# Mutating a minibinder against the co-chaperone HscB homolog from Gammaproteobacteria

Target sequence: MIDFDYFALFGVPPVFTQDLATLKARYLELQQTMHPDNFVNALAHERQLAISYAAAVNEAIKILSCPLQRAIYLLKIKGVDTESETDTQMPMAFLAEQMELREQLMDVSDESERITLENKINDAWQACEKGLTQTLDATPTDLPAARLWVRKMQFYARLREEVQLCLC

Starting binder sequence: PSFSLDDALSLFLRAHPLFLRALVAYYAAAAAEEALDDDDDDEEAARFRRAREQHYEAIAELAYMMFQFLSYAMEYYDEEERRRRRR

Modelled complex:
Amino acid sequence: MIDFDYFALFGVPPVFTQDLATLKARYLELQQTMHPDNFVNALAHERQLAISYAAAVNEAIKILSCPLQRAIYLLKIKGVDTESETDTQMPMAFLAEQMELREQLMDVSDESERITLENKINDAWQACEKGLTQTLDATPTDLPAARLWVRKMQFYARLREEVQLCLC
Amino acid sequence: PSFSLDDALSLFLRAHPLFLRALVAYYAAAAAEEALDDDDDDEEAARFRRAREQHYEAIAELAYMMFQFLSYAMEYYDEEERRRRRR
Repeated sequence: MIDFDYFALFGVPPVFTQDLATLKARYLELQQTMHPDNFVNALAHERQLAISYAAAVNEAIKILSCPLQRAIYLLKIKGVDTESETDTQMPMAFLAEQMELREQLMDVSDESERITLENKINDAWQACEKGLTQTLDATPTDLPAARLWVRKMQFYARLREEVQLCLC
Repeated sequence: PSFSLDDALSLFLRAHPLFLRALVAYYAAAAAEEALDDDDDDEEAARFRRAREQHYEAIAELAYMMFQFLSYAMEYYDEEERRRRRR
């Protein structure tokens, strides 16, 4: 599954900036070639290969469609691991900001406050996307800076999920 | 910007009640999940499972942040002790 280059599978360049409409069109094209009806007369081995390929295509669209997952994958194929360093030292100023955001999240009492906080978190998420574009799509690629943007984006991803649910 | 020992300890102490609330919420969601009948309401079970998983992730993140704040304070204290001994 992860042995495939998902960018190559979809016929797109291996860069961070991607057009979601293009990715979805490629996904639909690939799905048509892998429909089970095309394999009714195939040998059992050939059906197993088709199932494995279909799984890879479905995984690829999930990874490439999400900016965070796309960046993690792009770093991985460039030899940079972002997952085994959960204890990577983040800047103290960033962690202090995270504490303030989590305290604000705890204090949200109405929808107006929730939306205000959600917009703040989304702005930070978009700043991470811009940082990833500027580091991953640059020549030369700034892999250490990109790795830090991914780490920050992971923190904001959690806050985005929590702010959507905090009044429920 | 540089952080003082007091700043790091303050951040640690502010994180602790958030960690405890996430821990309580985790066990409340786990208890609610276990209290569900073995009926066919997969949607409700999945909802409590997702809530439990979210609280677990919050616990892990807050623990990481608390560890970083404490580690910073401990290294700051050790550096100040070395400076005092060299004088």

All structures and binding outcomes here were predicted by a model, and none was measured experimentally.

## 1. Phe3 to Trp and Tyr72 to Ser

The binder bearing Phe3 to Trp and Tyr72 to Ser was predicted to engage the target more tightly than the starting design. In a binder loop, Trp3 kept the old ring's contacts with target Met92 and Ala93 but left Ala96. Ser72, on the binder's second helix, still touched Met92. Elsewhere, binder Arg21 gained a salt bridge to target Asp107, while binder Gln54 lost its hydrogen bond to target Glu161. Neither mutation could be credited alone, and both were carried forward.

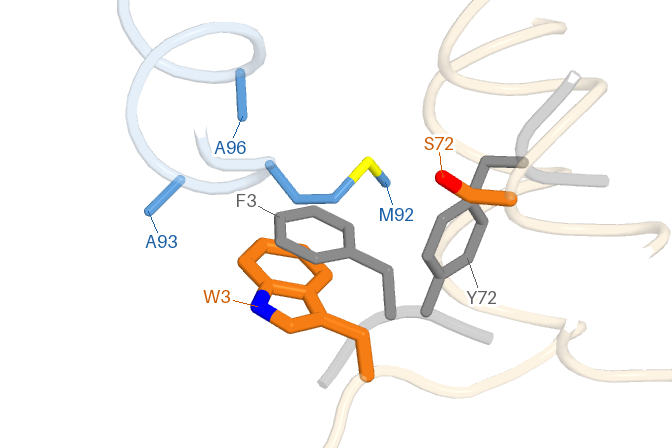
Phe3 to Trp and Tyr72 to Ser beside target Met92, Ala93 and Ala96, with old side chains gray, new ones orange and target residues blue. These views use one predicted model apiece and draw its polar contacts as dashes; the text goes by what most predictions agree on, which may be fewer bonds.

## 2. Gln54 to Lys and Phe69 to Met

With Gln54 to Lys and Phe69 to Met, both on the second helix, modelled binding fell below the best design so far. Gln54 had rested against target Glu162, but lysine found no lasting partner despite its complementary charge. Phe69 had lain against target Met92 and Leu95, whereas methionine touched Leu95 and Met99. Losing the glutamine contact or the broad aromatic face could have been costly. Neither mutation was kept.

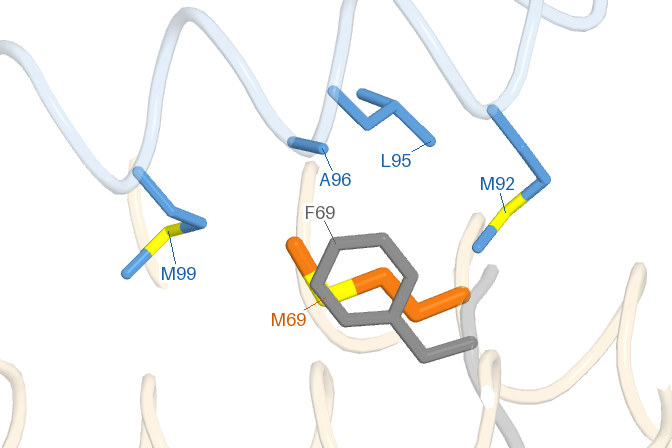
Phe69 to Met with target Met92, Leu95, Ala96 and Met99.

## 3. Gln54 to His and Ser72 to Val

Gln54 to His with Ser72 to Val was expected to weaken binding relative to the best design so far. His54 still met target Glu162, and Val72 still met target Met92. These unchanged contacts offered no explanation, and the pair was dropped.

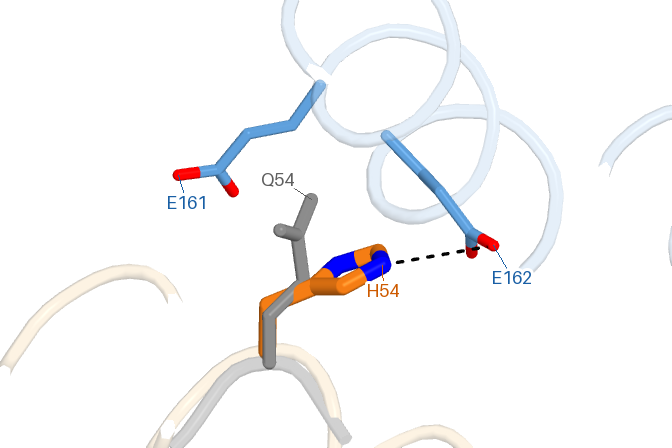
Gln54 to His near target Glu161 and Glu162.

## 4. Leu11 to Val and Gln68 to His

The candidate combining Leu11 to Val and Gln68 to His was a far looser predicted binder than the best design so far. Leu11, on the first helix, had touched target Ala96, and Gln68, on the second, target Leu95. The model could not place this binder reliably, so there were no new contacts to interpret and no way to divide the blame. Both mutations were discarded.

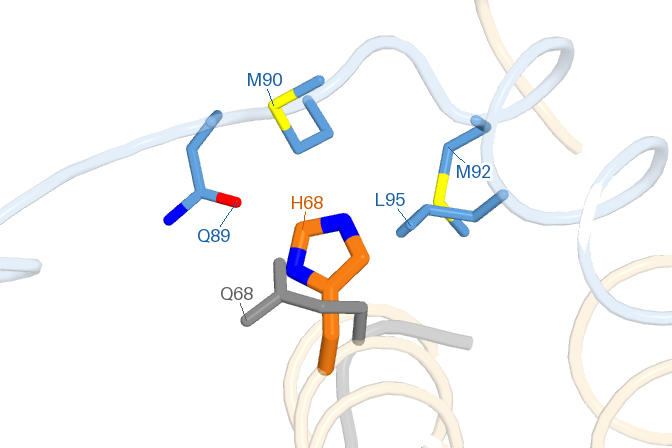
Gln68 to His with target Gln89, Met90, Met92 and Leu95.

## 5. Met65 to Phe

The binder carrying Met65 to Phe was predicted to hold the target about as tightly as the best design so far. From the second helix, methionine had contacted target Gln98 and Met99, and the ring added Leu95 and Phe155. This largely hydrophobic patch apparently had room for an aromatic side chain without rewarding it. Met65 stayed.

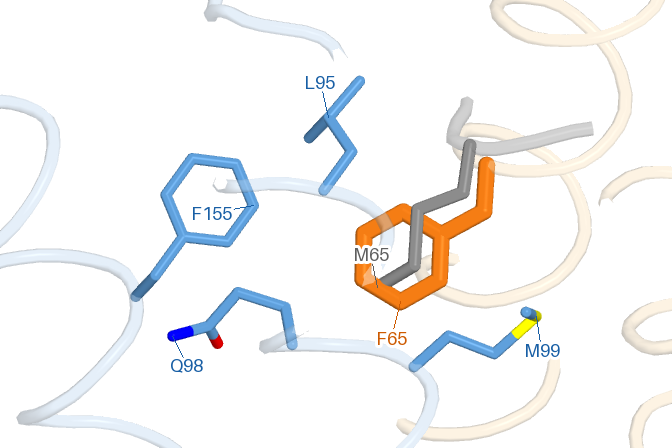
Met65 to Phe among target Leu95, Gln98, Met99 and Phe155.

## 6. Ala58 to Pro and Glu61 to Asn

After Ala58 to Pro and Glu61 to Asn, computed binding dropped far below the best design so far. Ala58 had only grazed target Arg102, but Glu61 had formed salt bridges with target Arg102 and Arg158 and lain against Phe155. No trustworthy complex emerged. Asparagine lacks the charge for those bridges, and proline could have distorted the second helix, so either was a plausible cause. Neither was retained.

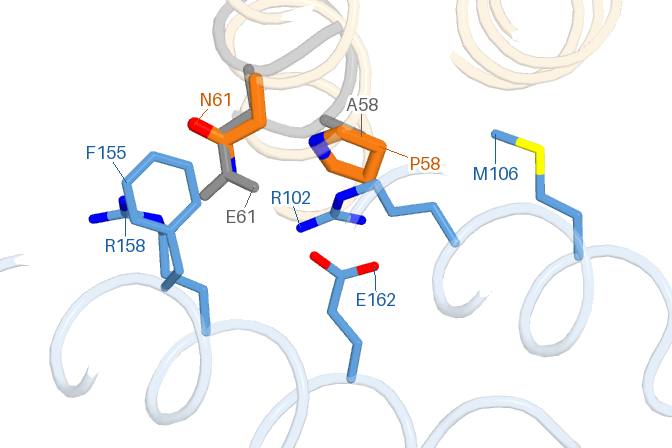
Glu61 to Asn and Ala58 to Pro, laid onto the earlier design's pose, near target Arg102, Phe155 and Arg158.

## 7. Glu57 to Asp

With Glu57 to Asp, binding was expected to stay roughly level with the best design so far. On the second helix, glutamate had just brushed target Arg158, while the shorter aspartate settled against it and formed a salt bridge. That arginine already paired with binder Glu61, which may be why another acid added little. The mutation was not adopted.

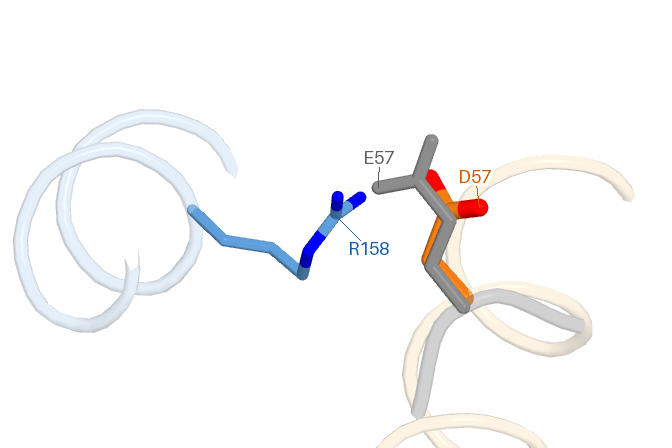
Glu57 to Asp beside target Arg158.

## 8. Leu11 to Val

Leu11 to Val alone gave a far looser predicted binder than the best design so far. Leucine had reached target Ala96, whereas valine touched Met99 instead. Valine is shorter, branches close to the backbone and is less comfortable in a helix, so it may have fitted this spot poorly. This mutation could have been enough to account for the loss in candidate 4. Leu11 remained.

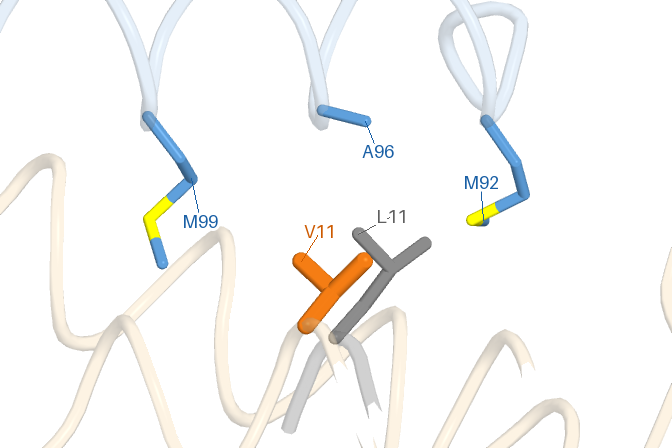
Leu11 to Val with target Met92, Ala96 and Met99.

## 9. Arg14 to Leu and Leu62 to Ile

The binder bearing Arg14 to Leu and Leu62 to Ile was predicted to engage the target far less tightly than the best design so far. From the first helix, Arg14 had lain on target Met99 and made a salt bridge with Glu103, but leucine held no persistent contact. On the second helix, Ile62 touched target Arg102 just as leucine had. The lost charge pair was the likelier cause, although it was not isolated here. Both mutations were dropped.

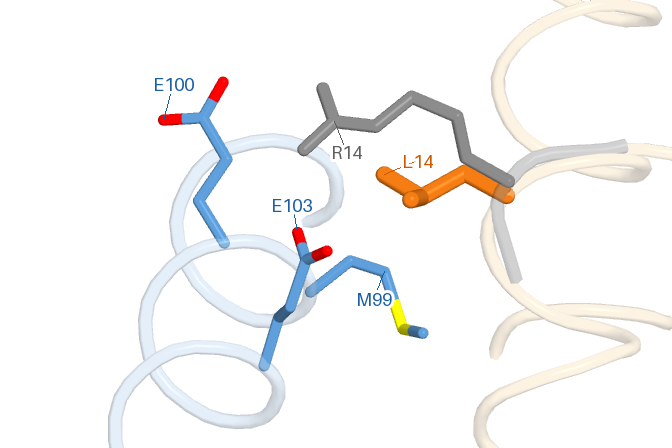
Arg14 to Leu near target Met99, Glu100 and Glu103.

## 10. Leu11 to Phe

Leu11 to Phe moved modelled binding downward from the best design so far. The ring kept target Ala96 and added Met99 and Glu100, while binder Trp3 and Phe69 shifted, losing target Ala93 and Met92 respectively. The extra bulk seemed to disturb neighboring packing. Taken with the valine result, this suggested that position 11 needed a particular shape as well as hydrophobicity. Leucine was retained.

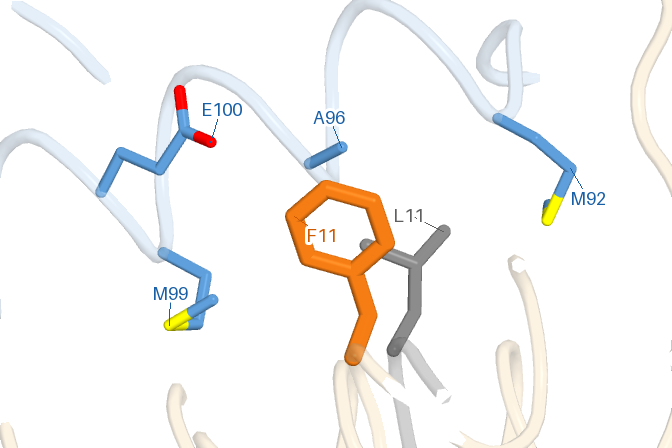
Leu11 to Phe with target Met92, Ala96, Met99 and Glu100.

## 11. Arg14 to Asn and Gln54 to His

Arg14 to Asn with Gln54 to His was expected to reduce binding greatly relative to the best design so far. Asn14 still touched target Met99 but could not make the salt bridge to Glu103. His54 contacted target Glu161 in place of Glu162. Suspicion again fell on the missing positive charge, though histidine had also appeared in candidate 3 and might have shared the blame. Neither mutation was kept.

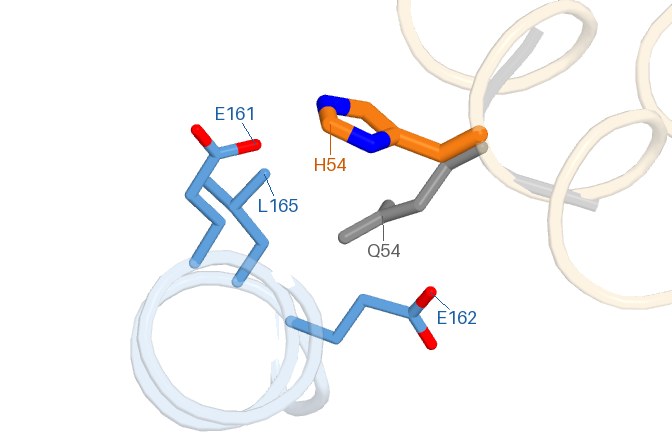
Gln54 to His beside target Glu161, Glu162 and Leu165.

## 12. Leu18 to Met and Glu61 to Asp

The candidate with Leu18 to Met and Glu61 to Asp was about as tight a predicted binder as the best design so far. On the first helix, Met18 added target Met99 and Arg102 to leucine's contacts with Glu103 and Met106. Asp61 preserved the salt bridges to target Arg102 and Arg158. The mutations might each have been neutral or might have offset one another, and the pair was not adopted.

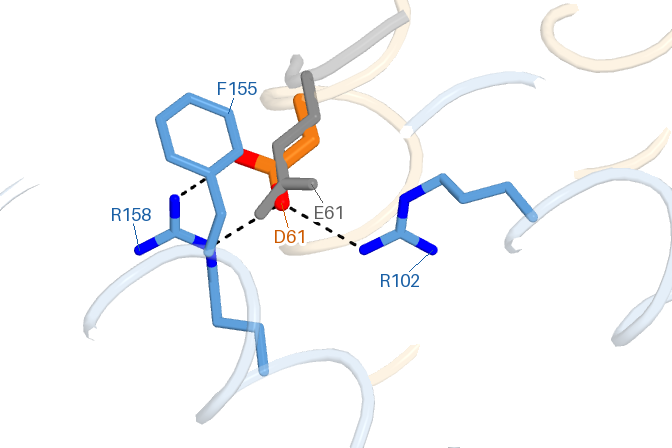
Glu61 to Asp with target Arg102, Phe155 and Arg158.

## 13. Glu61 to Asp

The binder bearing only Glu61 to Asp was predicted to grip the target more tightly than the best design so far. Aspartate kept the same arginine bridges and the contact with target Phe155. Along the second helix, binder Arg50 gained a salt bridge to target Glu161, binder Glu57 settled against target Arg158, and binder Ala58 against target Arg102. The shorter acid may have let this helix sit closer. In hindsight, Met18 had probably cancelled the benefit in candidate 12. Asp61 was carried forward.

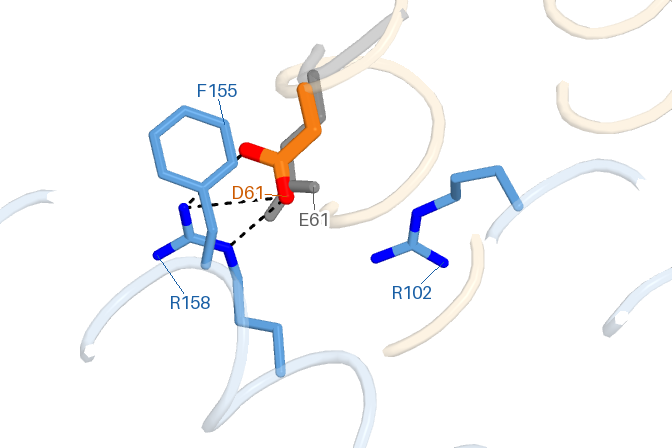
Glu61 to Asp alongside target Arg102, Phe155 and Arg158.

## 14. Arg14 to Glu

Arg14 to Glu sent computed binding far below the best design so far. In that design, arginine bridged to both target Glu100 and Glu103. Glutamate kept the contact with target Met99 but put a negative charge beside those acids. Together with the leucine and asparagine candidates, this single mutation pointed to a need for positive charge here. Arg14 stayed.

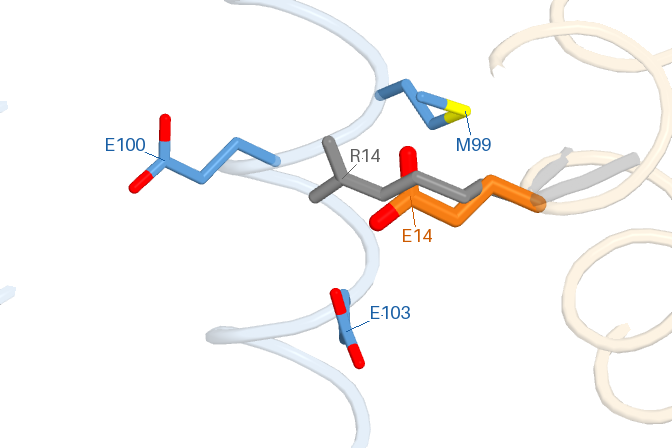
Arg14 to Glu near target Met99, Glu100 and Glu103.

## 15. Leu11 to Thr and Asp61 to Leu

With Leu11 to Thr and Asp61 to Leu, binding was expected to fall a long way from the best design so far. Thr11 kept target Ala96 and added Met99, but it shares valine's short, branched shape. Leu61 touched target Arg102 and Phe155 while giving up the salt bridges to Arg102 and Arg158. Either change could have done the damage, and both were discarded.

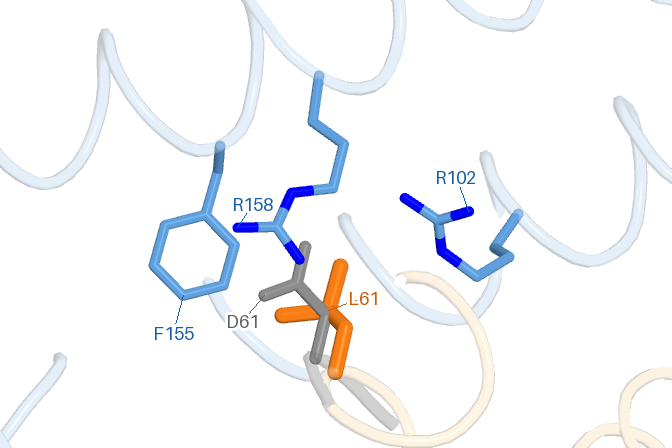
Asp61 to Leu with target Arg102, Phe155 and Arg158.

## 16. Glu53 to Lys

Glu53 to Lys produced about as tight a predicted binder as the best design so far. Neither side chain at this second-helix position held a contact with the target, which probably explains why a charge reversal mattered so little. Binder Arg50 lost its salt bridge to target Glu161 at no evident cost. Glu53 was left in place.

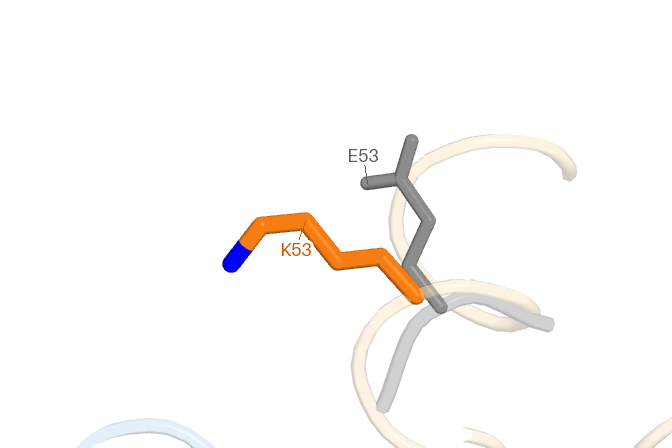
Glu53 to Lys, with no target residue close enough to be drawn.

## 17. Arg50 to Asn and Tyr64 to Phe

The binder bearing Arg50 to Asn and Tyr64 to Phe, both on the second helix, was predicted to engage the target about as tightly as the best design so far. Asn50 gave up the bridge to target Glu161 and found no regular partner. Phe64 kept tyrosine's contacts with target Met90, Leu95 and Phe155. Neither the bridge nor the hydroxyl looked essential, although opposing effects could not be excluded. The pair was not kept.

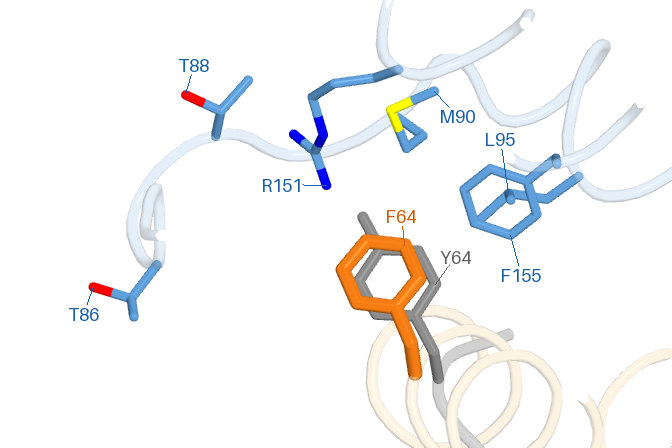
Tyr64 to Phe with target Thr88, Met90, Leu95 and Phe155.

## 18. Gln54 to Val and Tyr64 to Phe

Gln54 to Val with Tyr64 to Phe raised modelled binding above the best design so far. Where glutamine had touched only target Glu162, valine lay against Glu161, Glu162 and Leu165. Phe64 added target Thr88 to the ring's existing partners. A compact nonpolar residue may have suited Leu165 and the aliphatic stems of the glutamates better than glutamine, lysine or histidine had. Since Phe64 had brought no net gain in candidate 17, valine was the likelier contributor, though it was never tested alone. Both mutations were kept.

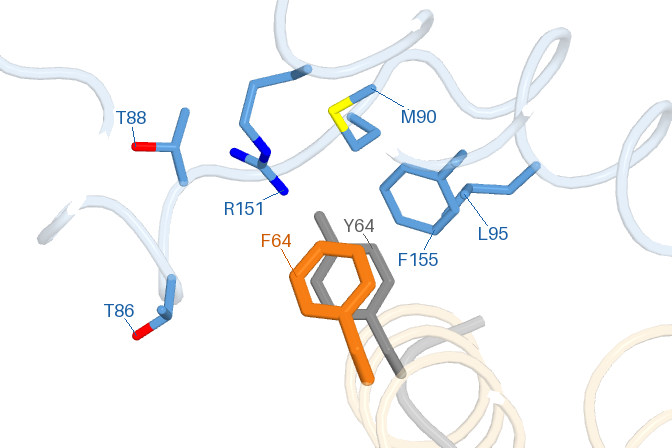
Tyr64 to Phe among target Thr88, Met90, Leu95 and Phe155.

## The final design and what the target wants

Candidate 18 was the best overall, with a confidently modelled interface and far stronger predicted binding than the starting design. It carried Phe3 to Trp, Gln54 to Val, Glu61 to Asp, Tyr64 to Phe and Tyr72 to Ser.

Final binder sequence: PSWSLDDALSLFLRAHPLFLRALVAYYAAAAAEEALDDDDDDEEAARFRRAREVHYEAIADLAFMMFQFLSSAMEYYDEEERRRRRR

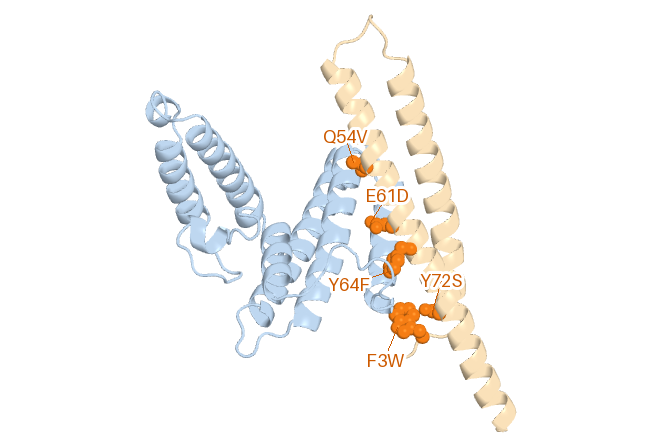
The whole final complex, with the target pale blue, the binder pale orange and side chains that differ from the start as orange spheres.

The predictions favored hydrophobic cover for the target's helical stretch from Met92 to Met106, supplied by binder Trp3, Leu11, Ala15, Leu18, Met65 and Phe69. Position 11 preferred leucine to both a smaller and a larger side chain, while position 65 tolerated methionine or phenylalanine. Nearby, an aromatic ring at binder position 64 covered target Met90, Leu95 and Phe155.

They also favored complementary charges beside that patch: arginine at binder position 14 facing target Glu103, and an acid at position 61, preferably aspartate, between target Arg102 and Arg158. A small hydrophobic residue at binder position 54 appeared to suit the surface around target Leu165.

The predictions argued against removing or reversing the charge at binder position 14, neutralizing position 61, reshaping Leu11 and, less certainly, putting proline in the second helix. Charges at binder positions 50 and 53 seemed to matter little, and extra contacts at positions 57 and 65 did not by themselves improve predicted binding.